Engineer: The target is a glycosyltransferase 2-like domain-containing protein from a Spirochaetota bacterium: MKPHGDTTVTVEGIVVRSKPRYSSNPEGIKNNWEQILKGASGLDRWILWADTDESFALTPEALEKVESFAASLKEHRCIALIFTVSNPIMPFYISKIKAVIGIPFFSSESGEEIKDFITQISTKN

The starting binder is a nanobody: QVQLVESGGGLVQAEGSLRLSCLVSGDTVDLNIEGWYRQAPGKQREFVARIFSDGKKKYADSVRGRFTISKDNSKKTLYLQMGSLQPEDTAVYYCRLLESYSYWGQGTQVTVSS

The two are predicted to dock like this:
Amino acid sequence: MKPHGDTTVTVEGIVVRSKPRYSSNPEGIKNNWEQILKGASGLDRWILWADTDESFALTPEALEKVESFAASLKEHRCIALIFTVSNPIMPFYISKIKAVIGIPFFSSESGEEIKDFITQISTKN
Amino acid sequence: QVQLVESGGGLVQAEGSLRLSCLVSGDTVDLNIEGWYRQAPGKQREFVARIFSDGKKKYADSVRGRFTISKDNSKKTLYLQMGSLQPEDTAVYYCRLLESYSYWGQGTQVTVSS
């Protein structure tokens, strides 16, 4: 099955920022996860920012894979997961992901709120 | 569950002062950031003030020097001291907690008459 969806991953400080776009299938999510882990590989502690936009969507099978990867974030030394709330489906995805993570979680429509949260959590051990 | 209850709004004359309170009840997390927003009739909700867990404060330019945010952790209460009030400060004021599940209180009306 070919990967669907488009994503970029950038790293600034301890923030690994993933920008997934369009509809993602399980193969697309696996590729995105590998990029995220590569970005985080040199960090002792890091924050994952899933910076989605209006185009973002997941197939049901892709959502299952996201849940699995999210459940493992603590094992990979991730200290928080942040979602940009970008479209009406995001609360549904967020509720599923939130149920399985063992680290702080934040979501907001506001870039300023997200930046303030990042500042707050970056200064804690 | 976290609940936010604002109080202290009302009618006040221009140049007057008012103190808003926000009682935070329920479970809190180490990472909460507390703040105030407001919404005037016909306008979008706008940021007013924020206090971080380390005590640092952030203000909108329109209120800097006139408003002071503070909190009392023993009472689980966030405050907004508003001084030198002007008619332009008339709005519903909302308490906001930056947490994963609760974003807003119900709001308290502040009306500043000339």
């Amino acid at each position: 099955m070919k990967p669907h969806g488009d994503t970029t991953v950038t790293v600034e400080g301890i923030v690994v920022r993933s920008k997934p776009r369009y509809s993602s299938n399980p193969e697309g999510i696996k590729n995105n996860w590998e990029q995220i882990l590569k970005g985080a590989s040199g960090l002792d502690r890091w924050i994952l920012w899933a910076d989605t936009d209006e185009s973002f969507a997941l197939t049901p099978e892709a959502l299952e894979k996201v849940e699995s990867f999210a459940a493992s974030l603590k094992e990979h030394r991730c200290i928080a997961l942040i979602f940009t709330v970008s479209n009406p489906i995001m609360p549904f995805y967020i509720s599923k992901i939130k149920a399985v993570i063992g680290i702080p979680f934040f979501s907001s429509e506001s870039g300023e709120e997200i930046k303030d949260f990042i500042t707050q959590i970056s200064t804690k051990n | 569950q976290v609940q936010l209850v604002e109080s202290g709004g009302g009618l006040v004359q221009a140049e007057g002062s008012l103190r808003l309170s926000c009682l935070v009840s329920g479970d809190t997390v180490d990472l909460n950031i507390e703040g105030w927003y407001r919404q005037a009739p016909g306008k979008q909700r706008e940021f007013v003030a924020r206090i971080f867990s380390d005590g640092k404060k952030k203000y909108a330019d329109s209120v800097r020097g006139r408003f002071t945010i503070s909190k009392d952790n023993s009472k689980k209460t966030l405050y907004l001291q508003m001084g030198s009030l002007q008619p332009e400060d008339t709005a519903v004021y909302y308490c906001r907690l930056l947490e994963s599940y609760s974003y807003w209180g119900q709001g308290t009306q502040v009306t500043v008459s000339s």

Where do they meet?

Analyst: On a helical face of the target running from Glu112 to Ile121, with Lys124 just beyond and a strand carrying Phe105 and Phe106 alongside. Numbering is sequential along each chain, with no antibody scheme. The binder's Leu31 and Ile33 in CDR1 cover target Phe117, while its Leu98 and Ser100 in CDR3 lie against the strand. Binder Arg50, Lys58 and Arg96 form salt bridges with an acidic patch of target Glu112, Glu113 and Asp116. All structures and outcomes here are computed predictions, with no binding measurements behind them.

Engineer: Call the best design so far the template. What does L31I/F52N do to it?

Analyst: That design is inferior by the score. In the template, binder Leu31 nestles among target Pro104, Phe117, Ile121 and Lys124, and Phe52 in CDR2 rests on target Asp116. The changes move a side-chain branch and swap a ring for an amide, but the new pose is too uncertain to interpret.

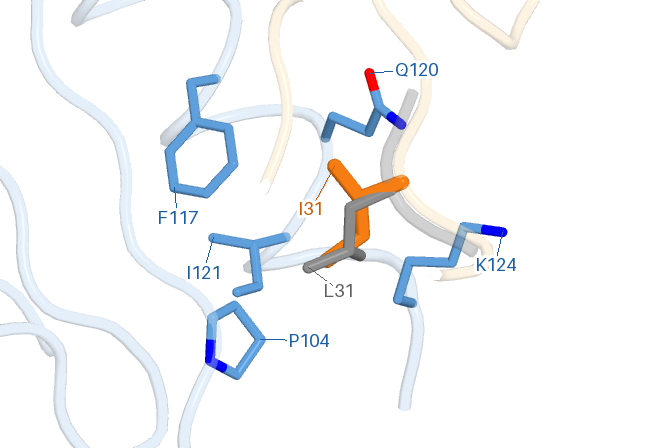
L31I near target Pro104, Phe117, Ile121 and Lys124, with the old side chain gray, the new one orange and target residues blue. Each close-up shows one of several predicted models, with close polar atoms joined by dashes; the description keeps to bonds found in a majority of the models.

Engineer: What about L31I/D54T/L98Q?

Analyst: It is far inferior by the score, with no reliable placement. Binder Leu98 lies against target Phe106 and Glu113, whereas binder Asp54 has no steady partner. Polar glutamine might weaken the packing at 98, but the three changes cannot be separated.

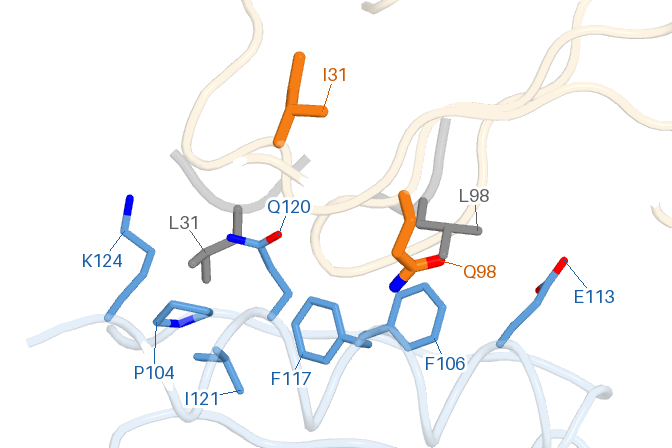
L98Q and L31I overlaid on the template's pose, near target Phe106, Glu113 and Phe117.

Engineer: And F52N alone?

Analyst: By the score, it is inferior. Asparagine could in principle hydrogen-bond to target Asp116, but no dependable pose supports that here. This template may need the larger surface of the ring.

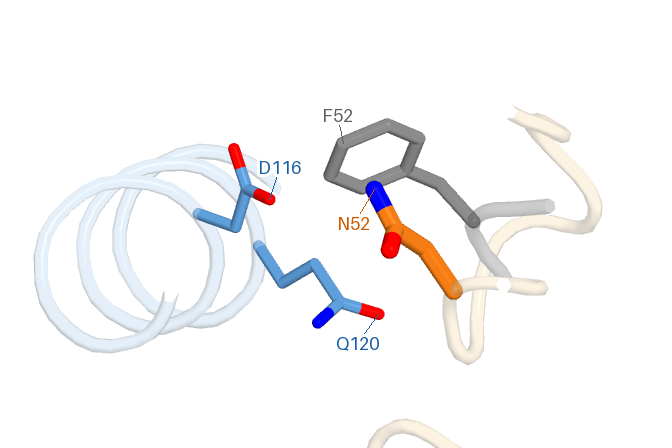
F52N beside target Asp116 and Gln120.

Engineer: How does R50T fare?

Analyst: It is far inferior by the score. Arg50 in the binder's CDR2 both leans on target Asp116 and forms a salt bridge with it. Threonine is short and neutral, so lost reach and charge are plausible causes, though its position is unresolved.

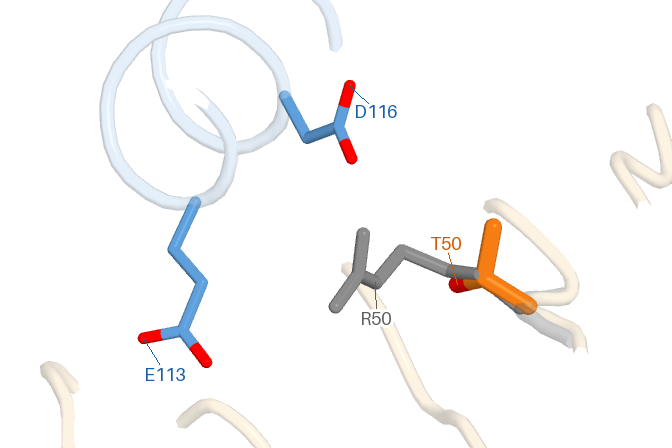
R50T overlaid on the template's pose, near target Glu113 and Asp116.

Engineer: What happens with L31Y/R50E?

Analyst: The pair is inferior by the score. It puts a bulky ring where leucine meets target Phe117 and Ile121, and a negative charge near target Asp116. Crowding or repulsion could contribute. With no clear pose, the contacts do not explain why it falls less than R50T.

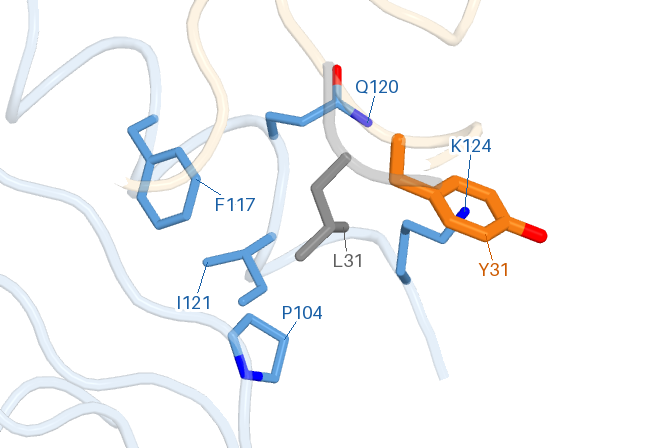
L31Y overlaid on the template's pose, near target Pro104, Phe117 and Ile121.

Engineer: And D30E/R50N/L98M?

Analyst: Far inferior by the score, and its docking is uncertain. Binder Asp30 only grazes target Lys124, and methionine keeps position 98 hydrophobic. Losing arginine beside the acidic patch is therefore the likeliest cause, consistent with R50T.

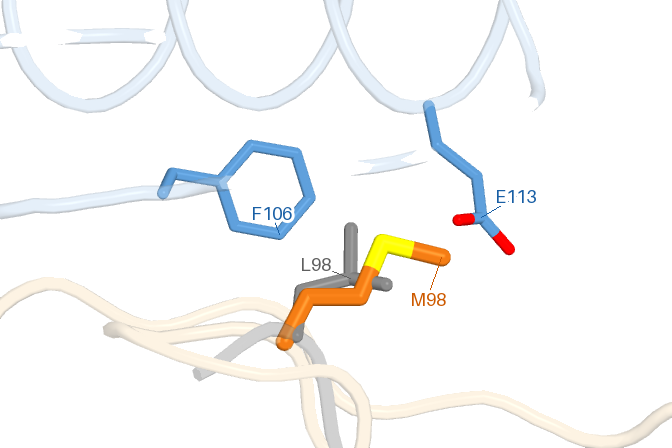
L98M overlaid on the template's pose, beside target Phe106 and Glu113.

Engineer: What does L31I/E34L/E99I give?

Analyst: A design far inferior by the score. Binder Glu34 has no consistent target contact, and Glu99 merely brushes target Phe106. Both acids become hydrophobic alongside the change at 31, but no trustworthy pose emerges, and those sparse contacts do not explain the drop.

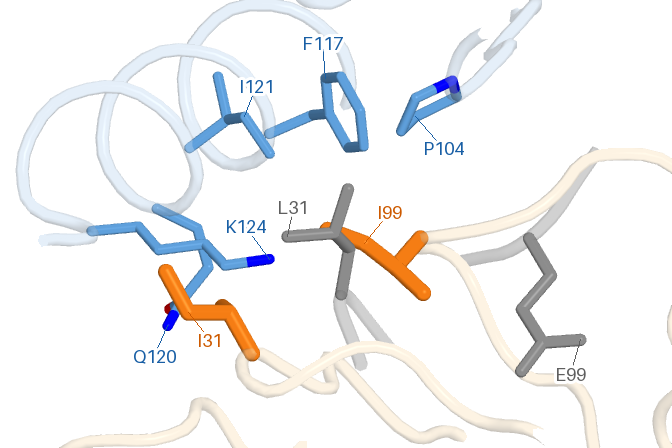
L31I and E99I, with target Pro104, Phe117, Ile121 and Lys124.

Engineer: How about L31I/E99Q/S100G?

Analyst: This too is far inferior by the score. Glycine removes the side chain of binder Ser100, a residue resting on target Phe105, and glutamine removes the neighboring charge. A looser CDR3 is possible, but the geometry is undetermined and no change is isolated.

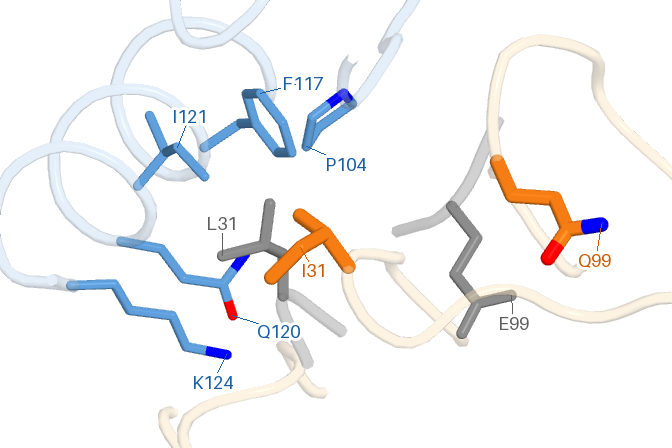
L31I and E99Q, with target Phe117, Gln120, Ile121 and Lys124.

Engineer: And F52L/S100G/Y101F?

Analyst: It is inferior by the score. The binder gives up its ring against target Asp116, its serine against Phe105, and the hydroxyl of a tyrosine that skims Lys98. Without a settled pose, their shares are unknown.

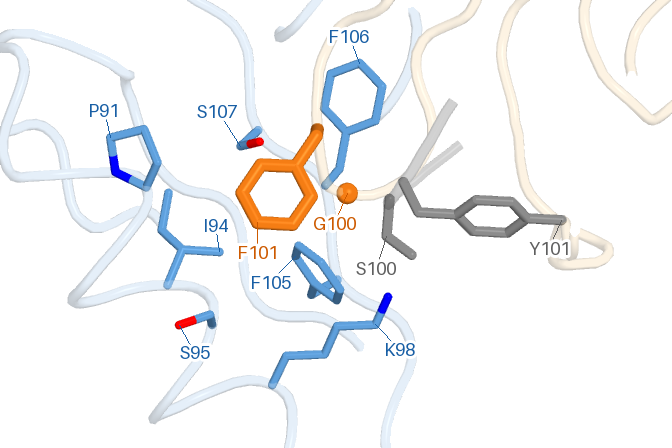
S100G and Y101F near target Ile94, Ser95, Lys98 and Phe105.

Engineer: What about L31I/F52N/Y101F?

Analyst: That design is superior by the score and becomes the template. The pose shifts. Binder Ile31 leaves target Pro104 and picks up Phe106 and Gln120, keeping Phe117, Ile121 and Lys124. Binder Asn52 stays against target Asp116 and adds a hydrogen bond. Where binder Tyr101 had only a glancing contact, Phe101 settles on target Ile94 and Ser95. Binder Asp30 also gains a salt bridge to target Lys124, while binder Lys58 loses its bridge to Asp116.

Since L31I/F52N is inferior, Y101F makes the difference in this combination, perhaps because a ring without a hydroxyl is easier to bury. It is not sufficient beside F52L/S100G, so its companions matter.

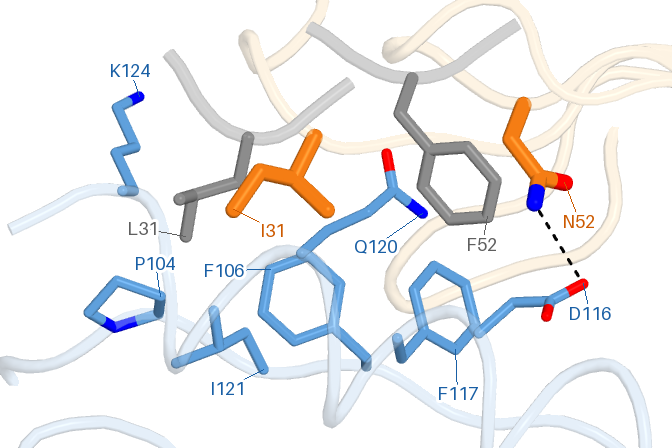
L31I and F52N among target Phe106, Asp116, Phe117, Gln120 and Ile121.

Engineer: On that template, what does D30H do?

Analyst: It is far inferior by the score. Binder Asp30 now pairs with target Lys124, and a mostly neutral histidine cannot replace that negative charge. The lost salt bridge is the probable cause, although the new complex is poorly defined.

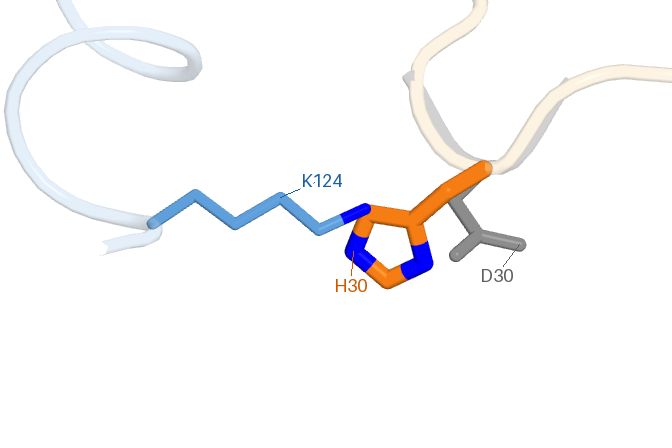
D30H overlaid on the template's pose, beside target Lys124.

Engineer: And E99I by itself?

Analyst: By the score it is far inferior, with no credible pose. Binder Glu99 shares a backbone-to-backbone hydrogen bond with target Ser107. Isoleucine has the same backbone groups, so any effect on that bond would be indirect, perhaps through loop shape or charge.

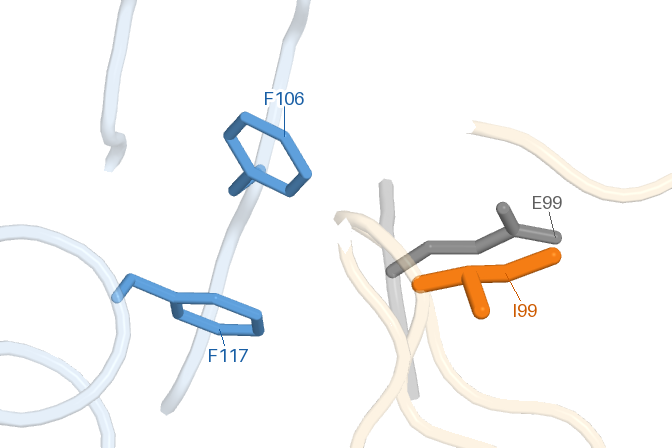
E99I overlaid on the template's pose, with target Phe106 and Phe117.

Engineer: How does L98Q fare?

Analyst: It is superior by the score and is carried forward. Binder Leu98 presses against target Ser108, Glu113 and Phe117. Glutamine keeps the Phe117 contact and hydrogen-bonds to both the backbone and side chain of target Ser107, though binder Ser53 loses a hydrogen bond to target Gln120. An amide seems to suit this polar strand edge. The same change appears in the far inferior L31I/D54T/L98Q, on a different template, so a combination can conceal a useful change.

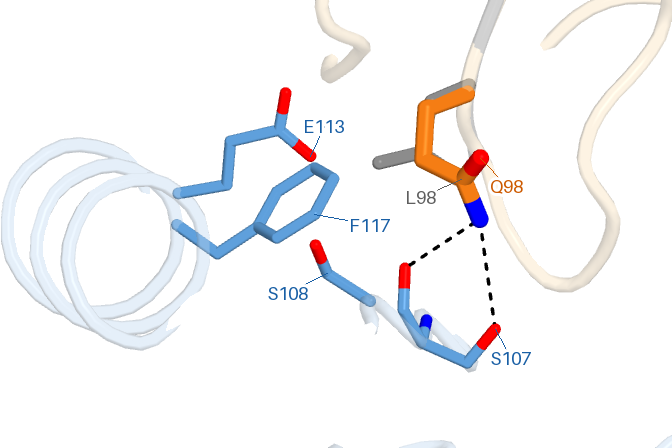
L98Q beside target Ser107, Ser108, Glu113 and Phe117.

Engineer: What happens with I33V/R96K/Y103R?

Analyst: The result is far inferior by the score and cannot be placed reliably. Binder Ile33 covers target Glu113 and Phe117, Arg96 forms a salt bridge with that glutamate, and Tyr103 hardly reaches target Lys98. Valine could leave a gap, lysine could alter the bridge, or the new arginine could repel Lys98.

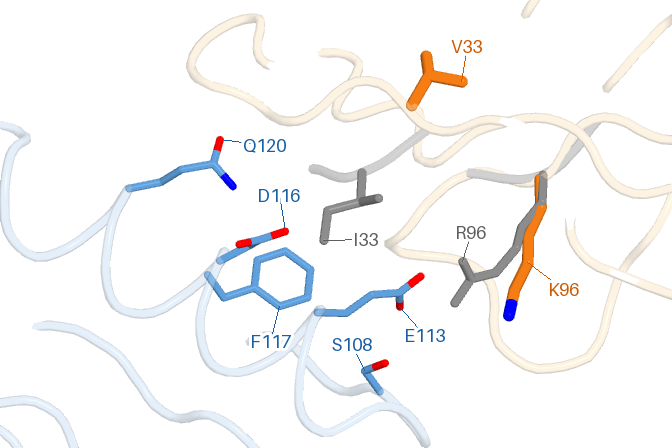
I33V and R96K overlaid on the template's pose, near target Glu113, Asp116 and Phe117.

Engineer: And S100G/F101L?

Analyst: Far inferior by the score. Binder Ser100 hydrogen-bonds to target Lys98 and, through its backbone, to Phe105 and Ser107. Binder Phe101 covers target Ile94, Ser95 and Lys98. Losing both the hydroxyl and the flat ring may loosen this stretch, though the resulting arrangement is unclear.

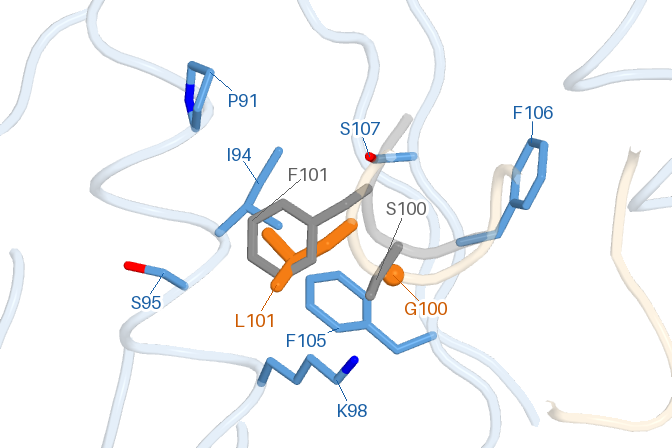
S100G and F101L near target Ile94, Lys98, Phe105 and Ser107.

Engineer: What does N32Y do?

Analyst: It is about level by the score, so the template stays. Like asparagine, tyrosine at binder position 32 makes only light contact with target Phe117 and Gln120. Binder Ser53 regains its hydrogen bond to Gln120, without evident benefit.

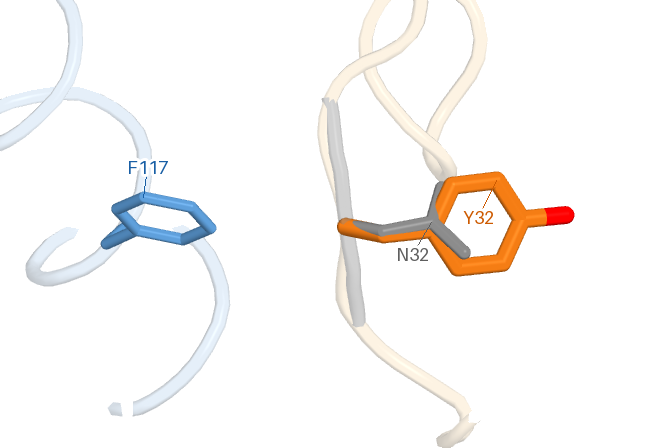
N32Y near target Phe117.

Engineer: How about Q98K/S100F?

Analyst: That pair is far inferior by the score. The binder's new lysine still bonds to the backbone of target Ser107 but lacks glutamine's bond to the side chain. Binder Phe100 lies against target Ile94, Lys98 and Phe105, giving up serine's hydrogen bonds to the latter two. Binder Asp54 also loses hold of target Gln120. Added packing apparently does not repay the lost polar contacts.

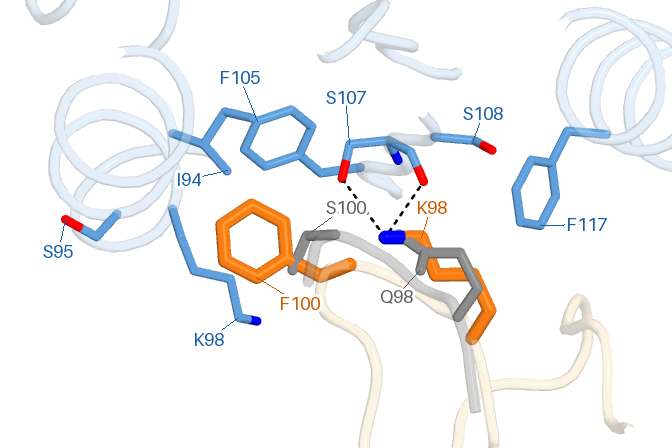
S100F and Q98K among target Ile94, Lys98, Phe105, Ser107 and Phe117.

Engineer: And N32Y/D54T?

Analyst: It is superior by the score, and both changes enter the template. Binder Asp54 rests on target Gln120 and makes a backbone hydrogen bond to it, whereas Thr54 only brushes it. Gln120 instead bonds to the backbone of binder Tyr32 and regains its bond with Ser53. Target Asp116 gains packing from binder Ile33 but loses its salt bridge with Arg50. Since N32Y alone is level, D54T appears to tip the balance, at least beside Tyr32, perhaps by letting the loops resettle around Gln120.

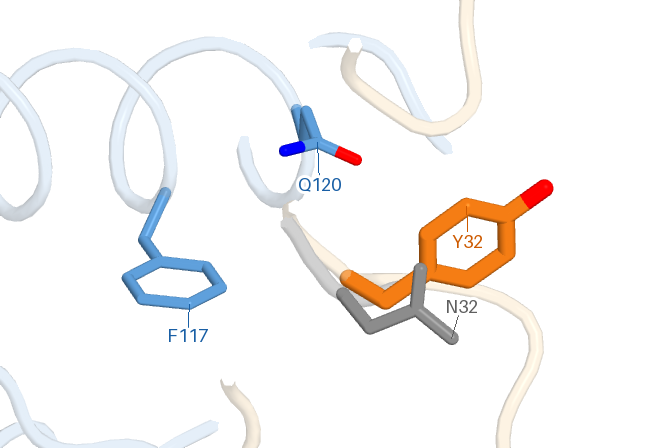
N32Y beside target Phe117 and Gln120.

Engineer: What does V29S/E99I give?

Analyst: A design far inferior by the score, with an indeterminate pose. Binder Val29 scarcely meets target Phe106, while Glu99 holds the backbone bond to target Ser107. E99I also falls sharply alone, making it the likelier cause.

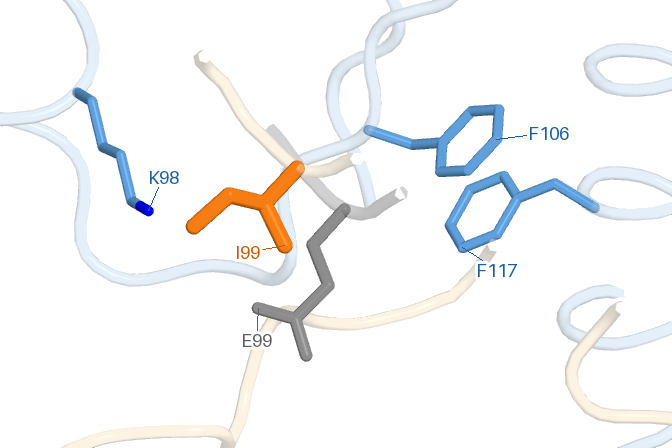
E99I with target Lys98, Phe106 and Phe117.

Engineer: Which design is best overall?

Analyst: The one carrying L31I/N32Y/F52N/D54T/L98Q/Y101F. It is far superior to the start by the score, and its interface is confidently predicted. Its sequence is: QVQLVESGGGLVQAEGSLRLSCLVSGDTVDIYIEGWYRQAPGKQREFVARINSTGKKKYADSVRGRFTISKDNSKKTLYLQMGSLQPEDTAVYYCRLQESFSYWGQGTQVTVSS

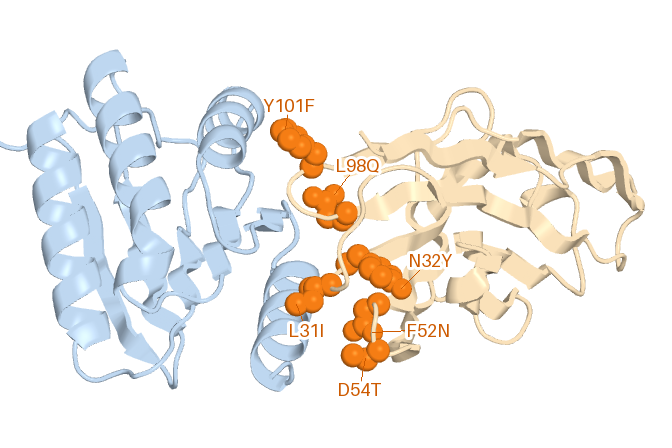
The whole final complex, with the target pale blue, the binder pale orange and side chains that differ from the start as orange spheres.

Engineer: So what does this target want from a binder?

Analyst: The predictions favor hydrophobic side chains in two places: isoleucines at binder positions 31 and 33 over target Phe117, and phenylalanine at 101 against target Ile94, Ser95 and Lys98. Along the strand, they favor hydrogen bonds to target Ser107 from binder Gln98 and the backbones of Glu99 and Ser100, with that serine also bonding to target Lys98. On the helix, they favor binder Asn52 facing target Asp116, in company with Ile31 and Phe101, and bonds to target Gln120 from binder Ser53 and the Tyr32 backbone, with threonine at 54.

They also favor complementary charges: binder Arg50 and Lys58 facing target Glu112, Arg96 facing Glu113, and Asp30 near Lys124. The clearest things to avoid are replacing Arg50, histidine at 30 and isoleucine at 99. Glycine or phenylalanine at 100 and lysine at 98 also look unfavorable, though that evidence comes only from combined changes.